Engineer: The target is large ribosomal subunit protein bL25 from Vibrio cholerae serotype O1: MKFEAVLRTDLGKGASRRLRNTGYFPAIVYGGEAAPVSISLNHDDVMNQMDKPEFYEAIVLVIDGQEVKVKPQDVQRHAYKPKVEHMDFIRI

The starting binder is an antibody Fv, numbered sequentially along each chain: VH: QITLKESGPTLVKPTQTLTLTCTVSGFSLTDYKVNWIRQPPGKALEWLGVIFTLGGAVYNAAFMSRLTITKDNSKNQVVLTMNNMDPVDTATYYCARESDDNYSRSFGYWGQGTLVTVSS VL: DIQMTQSPSSLSASVGDRVTITCKASQDIFVNLAWYQQKPGKAPKLLIYDADDRFTGVPDRFSGSGYGTDFTFTISSLQPEDIATYFCQQYLLLLSTFGQGTKLEIK

Predicted starting complex, target first:
């Protein structure tokens, strides 16, 4: 399964809240030889796949047109809404 | 009440392996990642690594060759293992949970710490 | 790695004084900075996160400010119980780094 990802350039105060208000959420990709990158993902696109076992094994992120194979490491959820707040991915 | 408590040996000989256990209460290890941080006497804090909600771990590059962090969600335990201890590794070791704020990686909740002395 | 340079390394002030401590990051960390209080033999206590937000239960005499590379921590009216070491933490990326601390004494 594959998701489009956008590199984040606005990491200031309130940036993640503004991002979530547009139907996206922040995530980080790290590991391997490349430097960590901050990205955004479409919330509903990701959420619709999170009940599938293969989501937790391997996914592909498309970052600047390049495919990056990753594994989810951490999921932060909203305290009382069915929303993803943040995710961590490791390159595999 | 959110609590973290470090336990393990307080004295370790050079070259031995250190094993510390962080026992948590008031939250689930499936919901929050847990960090290990140490503080050499009179020196700055050093971040060692983190274990994530899904069970993966990431380590500070300076320690990754000899550091392992694992957990048992059902026992509310996070385990730090550090091989080949040296006198410079003498420090107070803490486990800490990140604050409830979204993706803020500030540490709102700390264990009391355990001093580990490495000497002959 | 992102280095945090804290100044001063030690500070002596009187009860009621305004105290200011600074941290400088070696690169832009935006607002990803926290301030901690640590008393001898105790774990750190989080005071300020995201540069200027007080953590739960922190008295309003403690405040923070800054953006990018230059950050300031202020105690508006020093109290006797504020004797401690204070230090900053950056958390822009996964690897956190900490300032070396400022030892605050009452005189």

What does the site look like?

Analyst: On the target, a loop from Thr9 to Gly12 leads into helical Lys13 and Gly14. Strands supply hydrophobic residues, including Ile28, Tyr30 and Ile90, and polar ones, including Gln73, Asp74, Gln76 and Asp88. Every structure and outcome here is computed, not measured.

Engineer: What does light Phe30Tyr do in CDR-L1?

Analyst: It is predicted to be neutral, leaving the design as poor as the start. The swap adds a hydroxyl to the ring, but neither version has a reliable placement on the target.

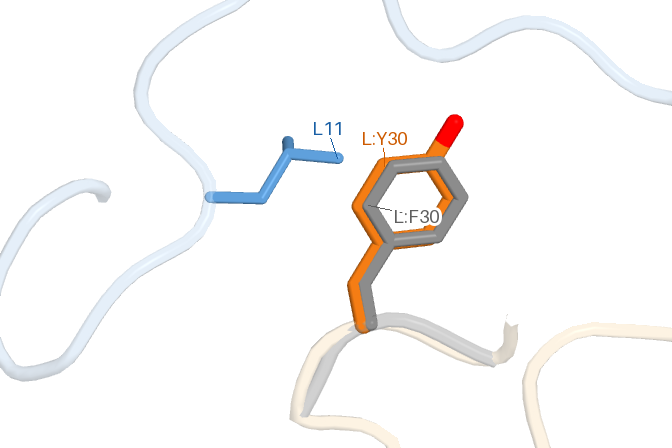
Light Phe30Tyr near target Leu11, with the old binder laid onto the new pose, the old side chain gray, the new one orange and the target residue blue. Throughout, dashed lines are the polar contacts of just the one model drawn; a bond that most other predictions lack is treated as absent in the text.

Engineer: And heavy Lys33Asn, in CDR-H1?

Analyst: The prediction is again neutral. A short amide replaces a long, positive side chain, and the binder's position stays too uncertain to assign contacts.

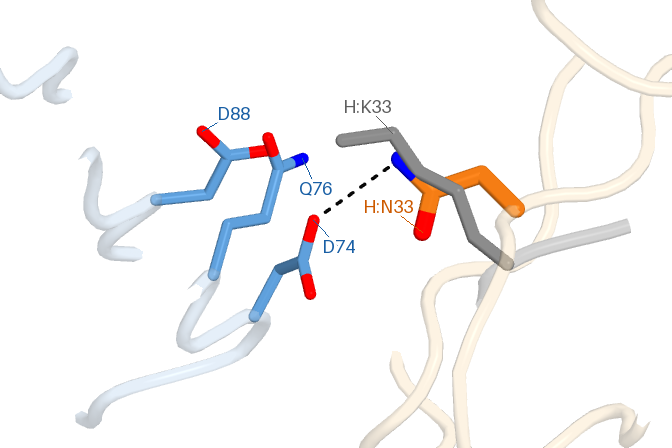
Heavy Lys33Asn with target Asp74, Gln76 and Asp88.

Engineer: How about light Asp52Gln, in CDR-L2?

Analyst: Removing this negative charge is predicted to be neutral. With no dependable pose before or after, that says little about what the position prefers.

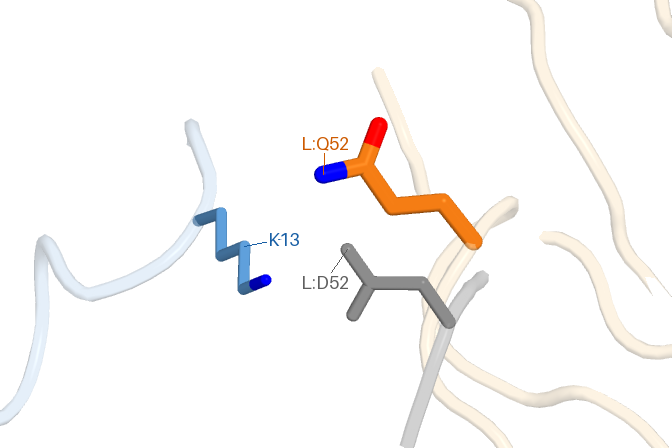
Light Asp52Gln with target Lys13.

Engineer: What comes of light Leu94His, in CDR-L3?

Analyst: It too is predicted to be neutral. Exchanging a greasy side chain for a polar ring leaves the pose unresolved, and the start remains the best design so far.

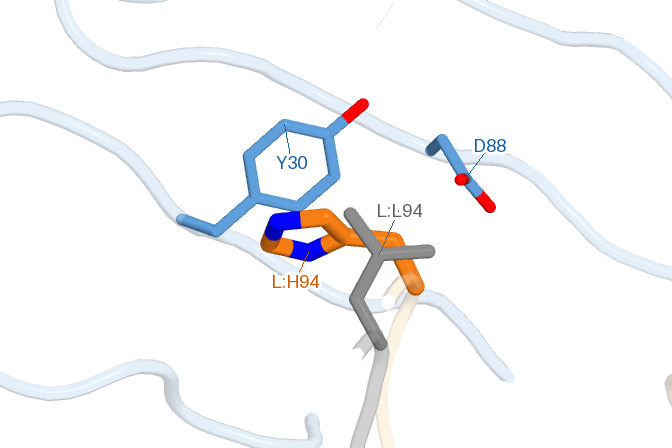
Light Leu94His with target Tyr30 and Asp88.

Engineer: What about light Phe30Tyr/Val31Asp?

Analyst: The pair is predicted to be strongly beneficial, and both swaps carry forward. The binder now has a defined pose. Light Tyr30 hydrogen-bonds to the backbone of target Thr9 and lies against target Asp10 and Leu11. Light Asp31 rests against target Gly12 and Lys13, hydrogen-bonding to the lysine's backbone.

Tyrosine alone makes no difference, so the aspartate appears necessary for this gain, though it is never tried by itself. A carboxylate can accept a backbone hydrogen bond where valine's side chain cannot, which may help anchor this loop.

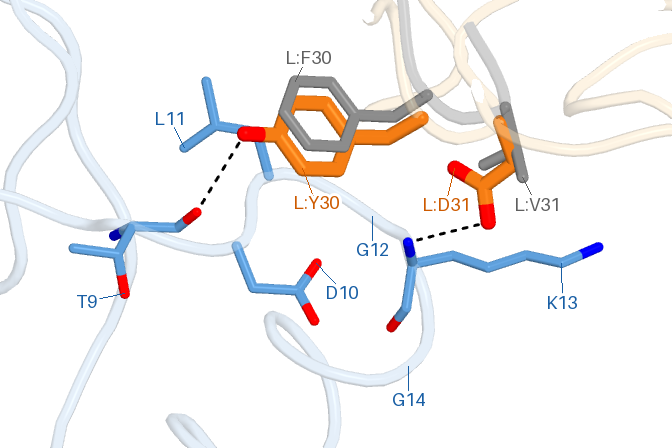
Light Phe30Tyr/Val31Asp with the target stretch from Thr9 to Gly14.

Engineer: How does light Asp53Trp fare, in CDR-L2?

Analyst: It is predicted to be deleterious, so aspartate stays. Light Asp53 forms a salt bridge with target Lys13, whereas tryptophan only leans against it. Elsewhere, heavy Lys33 loses its salt bridge to target Asp88. Added bulk is apparently a poor substitute for charge pairing.

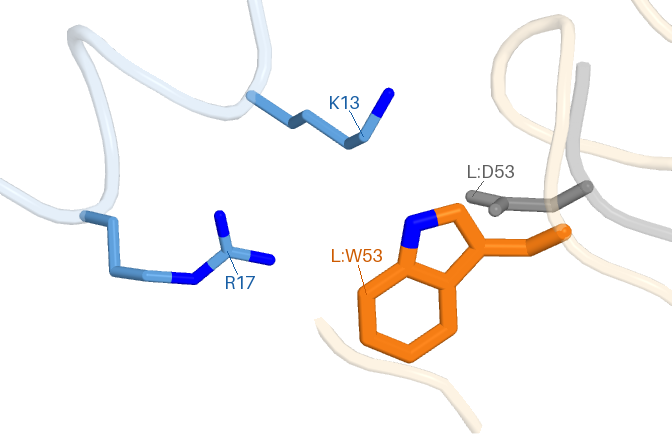
Light Asp53Trp with target Lys13 and Arg17.

Engineer: What happens with heavy Lys33His?

Analyst: This swap is predicted to be neutral and is not kept. Lysine forms salt bridges with target Asp74 and Asp88, while histidine touches and hydrogen-bonds to Asp74 alone. New contacts elsewhere, including a hydrogen bond from heavy Tyr103 to target Glu85, may offset the loss.

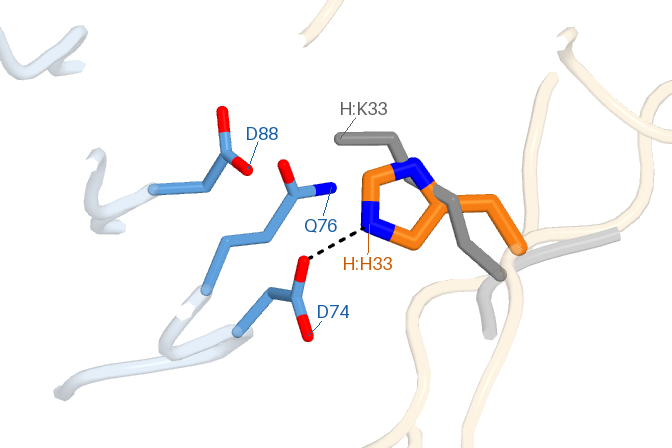
Heavy Lys33His with target Asp74, Gln76 and Asp88.

Engineer: And heavy Lys33Arg?

Analyst: Arginine is predicted to be beneficial and joins the best design so far. It bridges the same target aspartates, Asp74 and Asp88, but its broad guanidinium group may span them more comfortably. CDR-H2 contacts also shift: heavy Thr53 gains hydrogen bonds to target Asp74 and the Val75 backbone while losing one to Gln73, and heavy Leu54 meets target Tyr56.

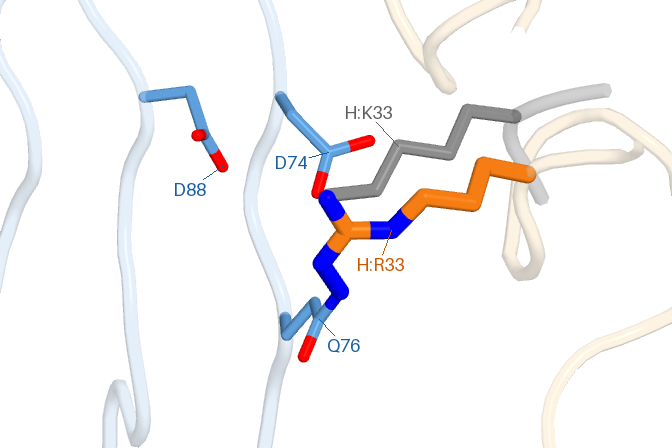
Heavy Lys33Arg with target Asp74, Gln76 and Asp88.

Engineer: What does heavy Leu54Phe do in CDR-H2?

Analyst: Its predicted effect is neutral, so leucine stays. Both residues nestle against target Tyr56, Pro72 and Gln73 and make a backbone-to-backbone hydrogen bond with Gln73. The ring also reaches target Val75, but that extra contact brings no evident advantage.

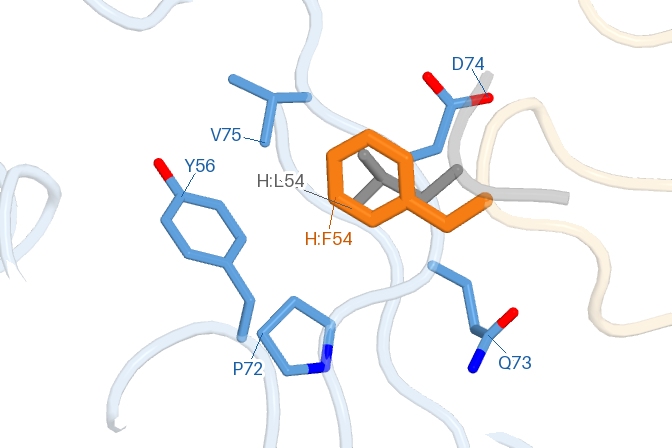
Heavy Leu54Phe with target Tyr56 and Pro72 through Val75.

Engineer: Suppose heavy Leu54Gln/light Asn32Trp go in together?

Analyst: Together they are predicted to be neutral, and neither is kept. Heavy Gln54 retains the backbone bond to target Gln73 but lets go of target Tyr56 and Pro72. In CDR-L1, light Trp32 bonds to the backbone of target Leu11, as asparagine does, and adds hydrophobic contact with target Leu11 and Ile28. A gain may cancel a loss, but the trial cannot separate them.

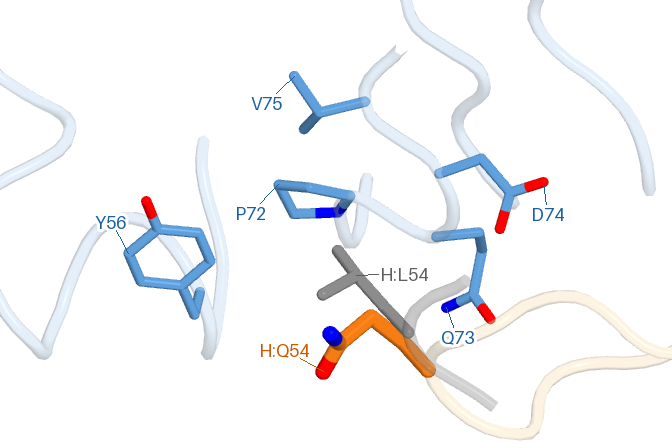
Heavy Leu54Gln with target Tyr56 and Pro72 through Val75.

Engineer: And heavy Leu54Asn/light Asp31His?

Analyst: That combination is predicted to be strongly deleterious and is dropped. The binder no longer has a reliable pose, so neither heavy Leu54's contacts around target Gln73 nor light Asp31's at target Gly12 and Lys13 have identifiable replacements. Losing the aspartate is a plausible cause, given its part in establishing the pose, but neither swap is isolated.

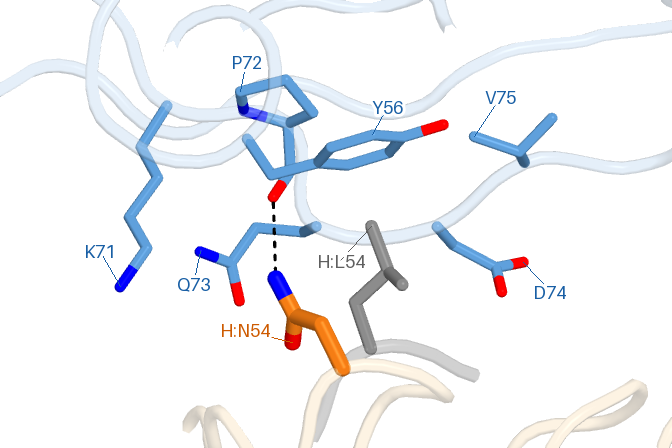
Heavy Leu54Asn with target Tyr56 and Lys71 through Val75.

Engineer: How does heavy Gly56Tyr/light Leu93Ile turn out?

Analyst: The prediction is strongly deleterious, and neither carries forward. In CDR-H2, heavy Gly56 only grazes target Gln73, while tyrosine contacts target Gln73 and Ile90 and bonds to Gln73 through its backbone. In CDR-L3, light Leu93 lies against target Ile28, but isoleucine finds no lasting partner. This trial alone cannot divide the blame.

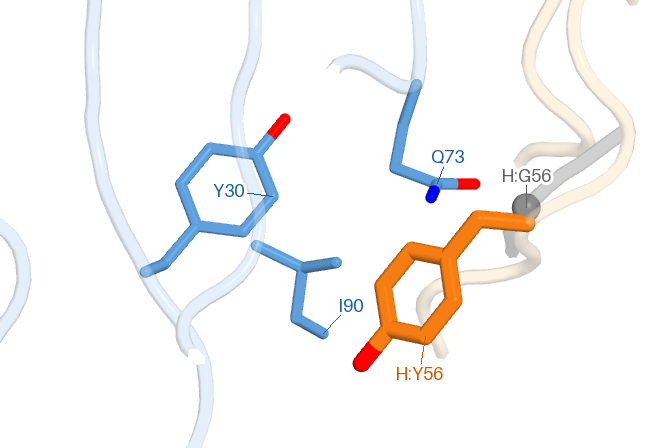
Heavy Gly56Tyr with target Tyr30, Gln73 and Ile90.

Engineer: What about heavy Asp100Gly, in CDR-H3?

Analyst: It is predicted to be neutral, and aspartate stays. Neither residue makes a sustained contact with the target, which may be why removing the side chain matters so little.

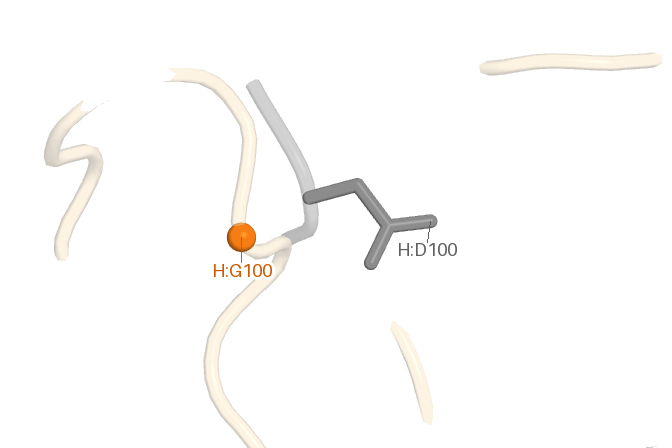
Heavy Asp100Gly, with no target residue near enough to draw.

Engineer: What follows from heavy Arg33Tyr?

Analyst: Tyrosine here is predicted to be deleterious, so arginine remains. The salt bridges to target Asp74 and Asp88 disappear, and tyrosine makes no stable contact in return. The position seems to reward engaging this acidic patch, which arginine, lysine and even histidine manage.

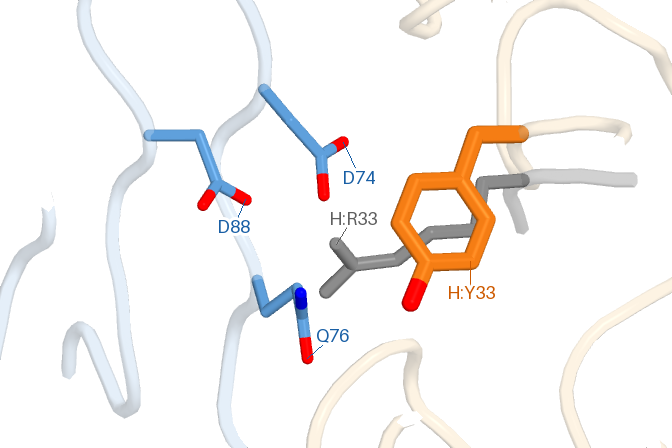
Heavy Arg33Tyr with target Asp74, Gln76 and Asp88.

Engineer: And heavy Gly56Tyr by itself?

Analyst: It is predicted to be strongly deleterious, so it could account for the earlier pair's result without the light swap. Tyrosine again replaces a glancing touch with contacts to target Gln73 and Ile90, while heavy Thr53 loses hydrogen bonds to target Asp74 and Val75, and heavy Leu54 leaves target Tyr56. Those shifts do not readily explain so large a drop. Glycine, which stays, may allow a loop shape that tyrosine strains.

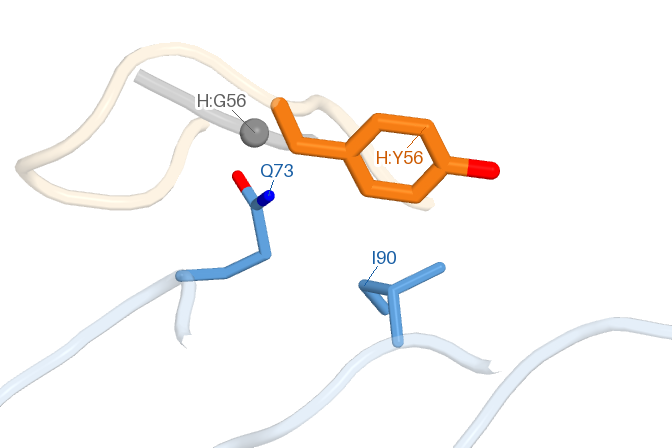
Heavy Gly56Tyr with target Gln73 and Ile90.

Engineer: What does heavy Tyr103Phe do in CDR-H3?

Analyst: It is predicted to be deleterious, though with some doubt, and is not kept. Tyrosine sits against target Gln76 and His86, whereas phenylalanine meets target Arg20 and Glu85. Light Leu93 and Leu94 also lose contact with target Ile28. The hydroxyl may suit these polar surroundings, although it has no specific hydrogen bond to the target here.

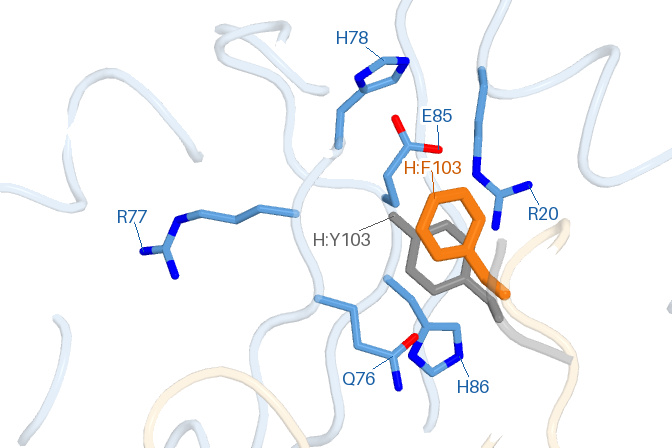
Heavy Tyr103Phe with target Arg20, Gln76, Glu85 and His86.

Engineer: How about heavy Arg105Tyr/light Asn32Leu?

Analyst: The pair comes out neutral in the predictions, leaving the best design so far unchanged. In CDR-H3, heavy Arg105's salt bridge with target Asp88 gives way to a tyrosine that touches target Ile28 and hydrogen-bonds to target His86. Light Leu32 gives up asparagine's bond to the target Leu11 backbone and rests against target Gly12. The new contacts may balance the lost ones.

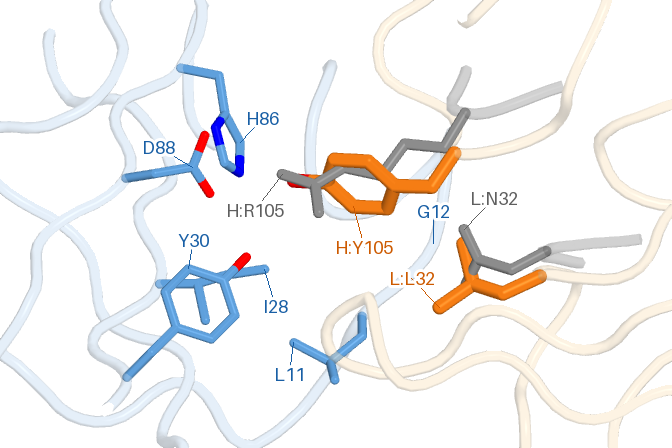
Heavy Arg105Tyr/light Asn32Leu with target Leu11, Gly12, Ile28, Tyr30, His86 and Asp88.

Engineer: What happens with light Leu94Gly?

Analyst: It is predicted to be beneficial and carries forward. Leucine presses against target Ile28 and Tyr30, which glycine hardly reaches, so the local contacts do not explain the gain. Removing bulk may let the heavy chain settle differently: heavy Phe52 and Val58 now meet target Ile90, and the heavy Gly56 backbone bonds to target Gln73. Some contacts go, including that of heavy Tyr103 with target Gln76.

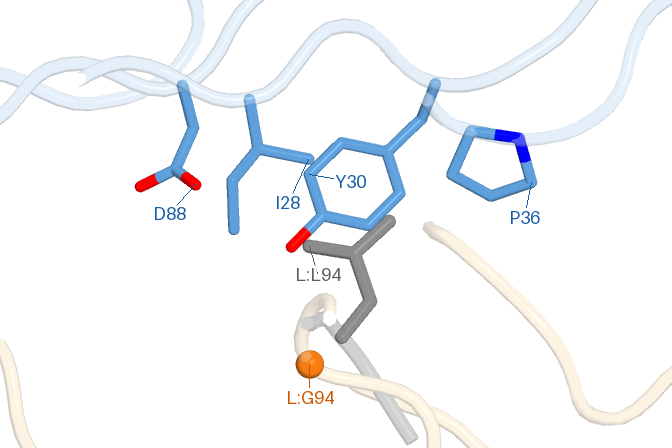
Light Leu94Gly with target Ile28, Tyr30, Pro36 and Asp88.

Engineer: And heavy Tyr103Lys?

Analyst: Lysine is predicted to be neutral, so tyrosine stays. In the best design so far, the ring rests on target Arg20. Lysine instead lies along target Gln76 and Glu85 and hydrogen-bonds to the target Arg77 backbone. Taken with the phenylalanine trial, this tentatively suggests that a polar tip matters more than a ring.

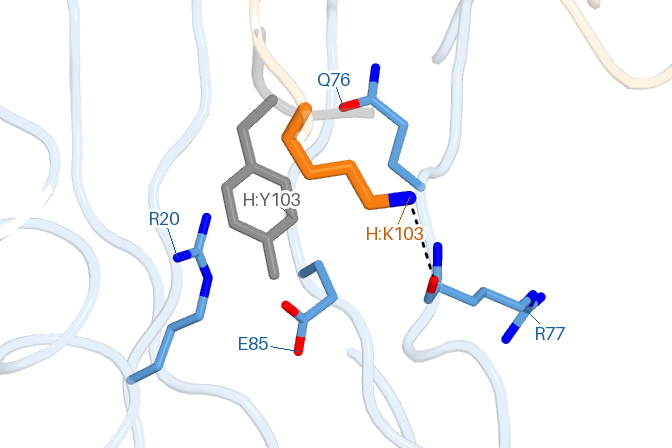
Heavy Tyr103Lys with target Arg20, Gln76, Arg77 and Glu85.

Engineer: Which design comes out best overall?

Analyst: The one carrying heavy Lys33Arg and light Phe30Tyr/Val31Asp/Leu94Gly. It is predicted to be far better than the start, with a confidently modelled interface.

Its sequence is: VH: QITLKESGPTLVKPTQTLTLTCTVSGFSLTDYRVNWIRQPPGKALEWLGVIFTLGGAVYNAAFMSRLTITKDNSKNQVVLTMNNMDPVDTATYYCARESDDNYSRSFGYWGQGTLVTVSS VL: DIQMTQSPSSLSASVGDRVTITCKASQDIYDNLAWYQQKPGKAPKLLIYDADDRFTGVPDRFSGSGYGTDFTFTISSLQPEDIATYFCQQYLLGLSTFGQGTKLEIK

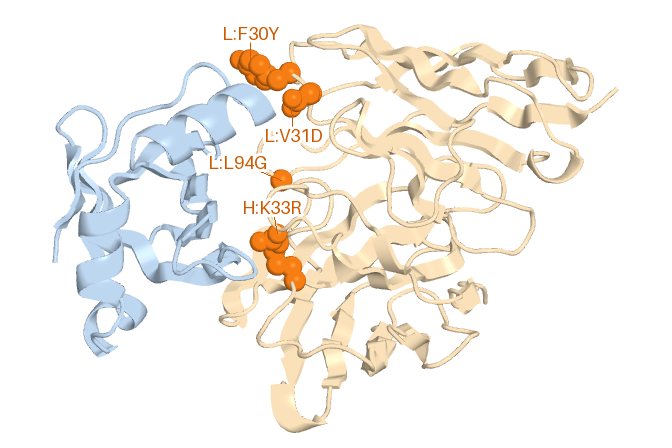
The whole final complex, with the target pale blue, the binder pale orange and side chains that differ from the start as orange spheres.

Engineer: What does this target want from a binder?

Analyst: The predictions favor two polar anchors, supported by hydrophobic contacts. The light chain holds the target stretch from Thr9 to Lys13, using light Tyr30, Asp31 and Asn32 to hydrogen-bond to its backbone. Acidic side chains at light positions 52 and 53 pair with target Lys13.

The heavy chain holds the strands. Arginine is the favored residue among those tried at heavy position 33, where it bridges target Asp74 and Asp88. Heavy Thr53 and the backbones of heavy Leu54 and Gly56 hydrogen-bond around target Gln73. Heavy Phe52 and Val58 cover target Tyr30 and Ile90, while light Leu92 meets target Leu11, and light Leu93 and Leu95 meet target Pro36. Heavy position 54 tolerates phenylalanine, and heavy position 103 takes tyrosine or lysine.

The predictions also favor glycine at heavy position 56 and light position 94, so more contact is not always better. They argue against tyrosine at heavy positions 33 and 56, tryptophan at light position 53, the heavy Leu54Asn/light Asp31His pair and, less certainly, phenylalanine at heavy position 103.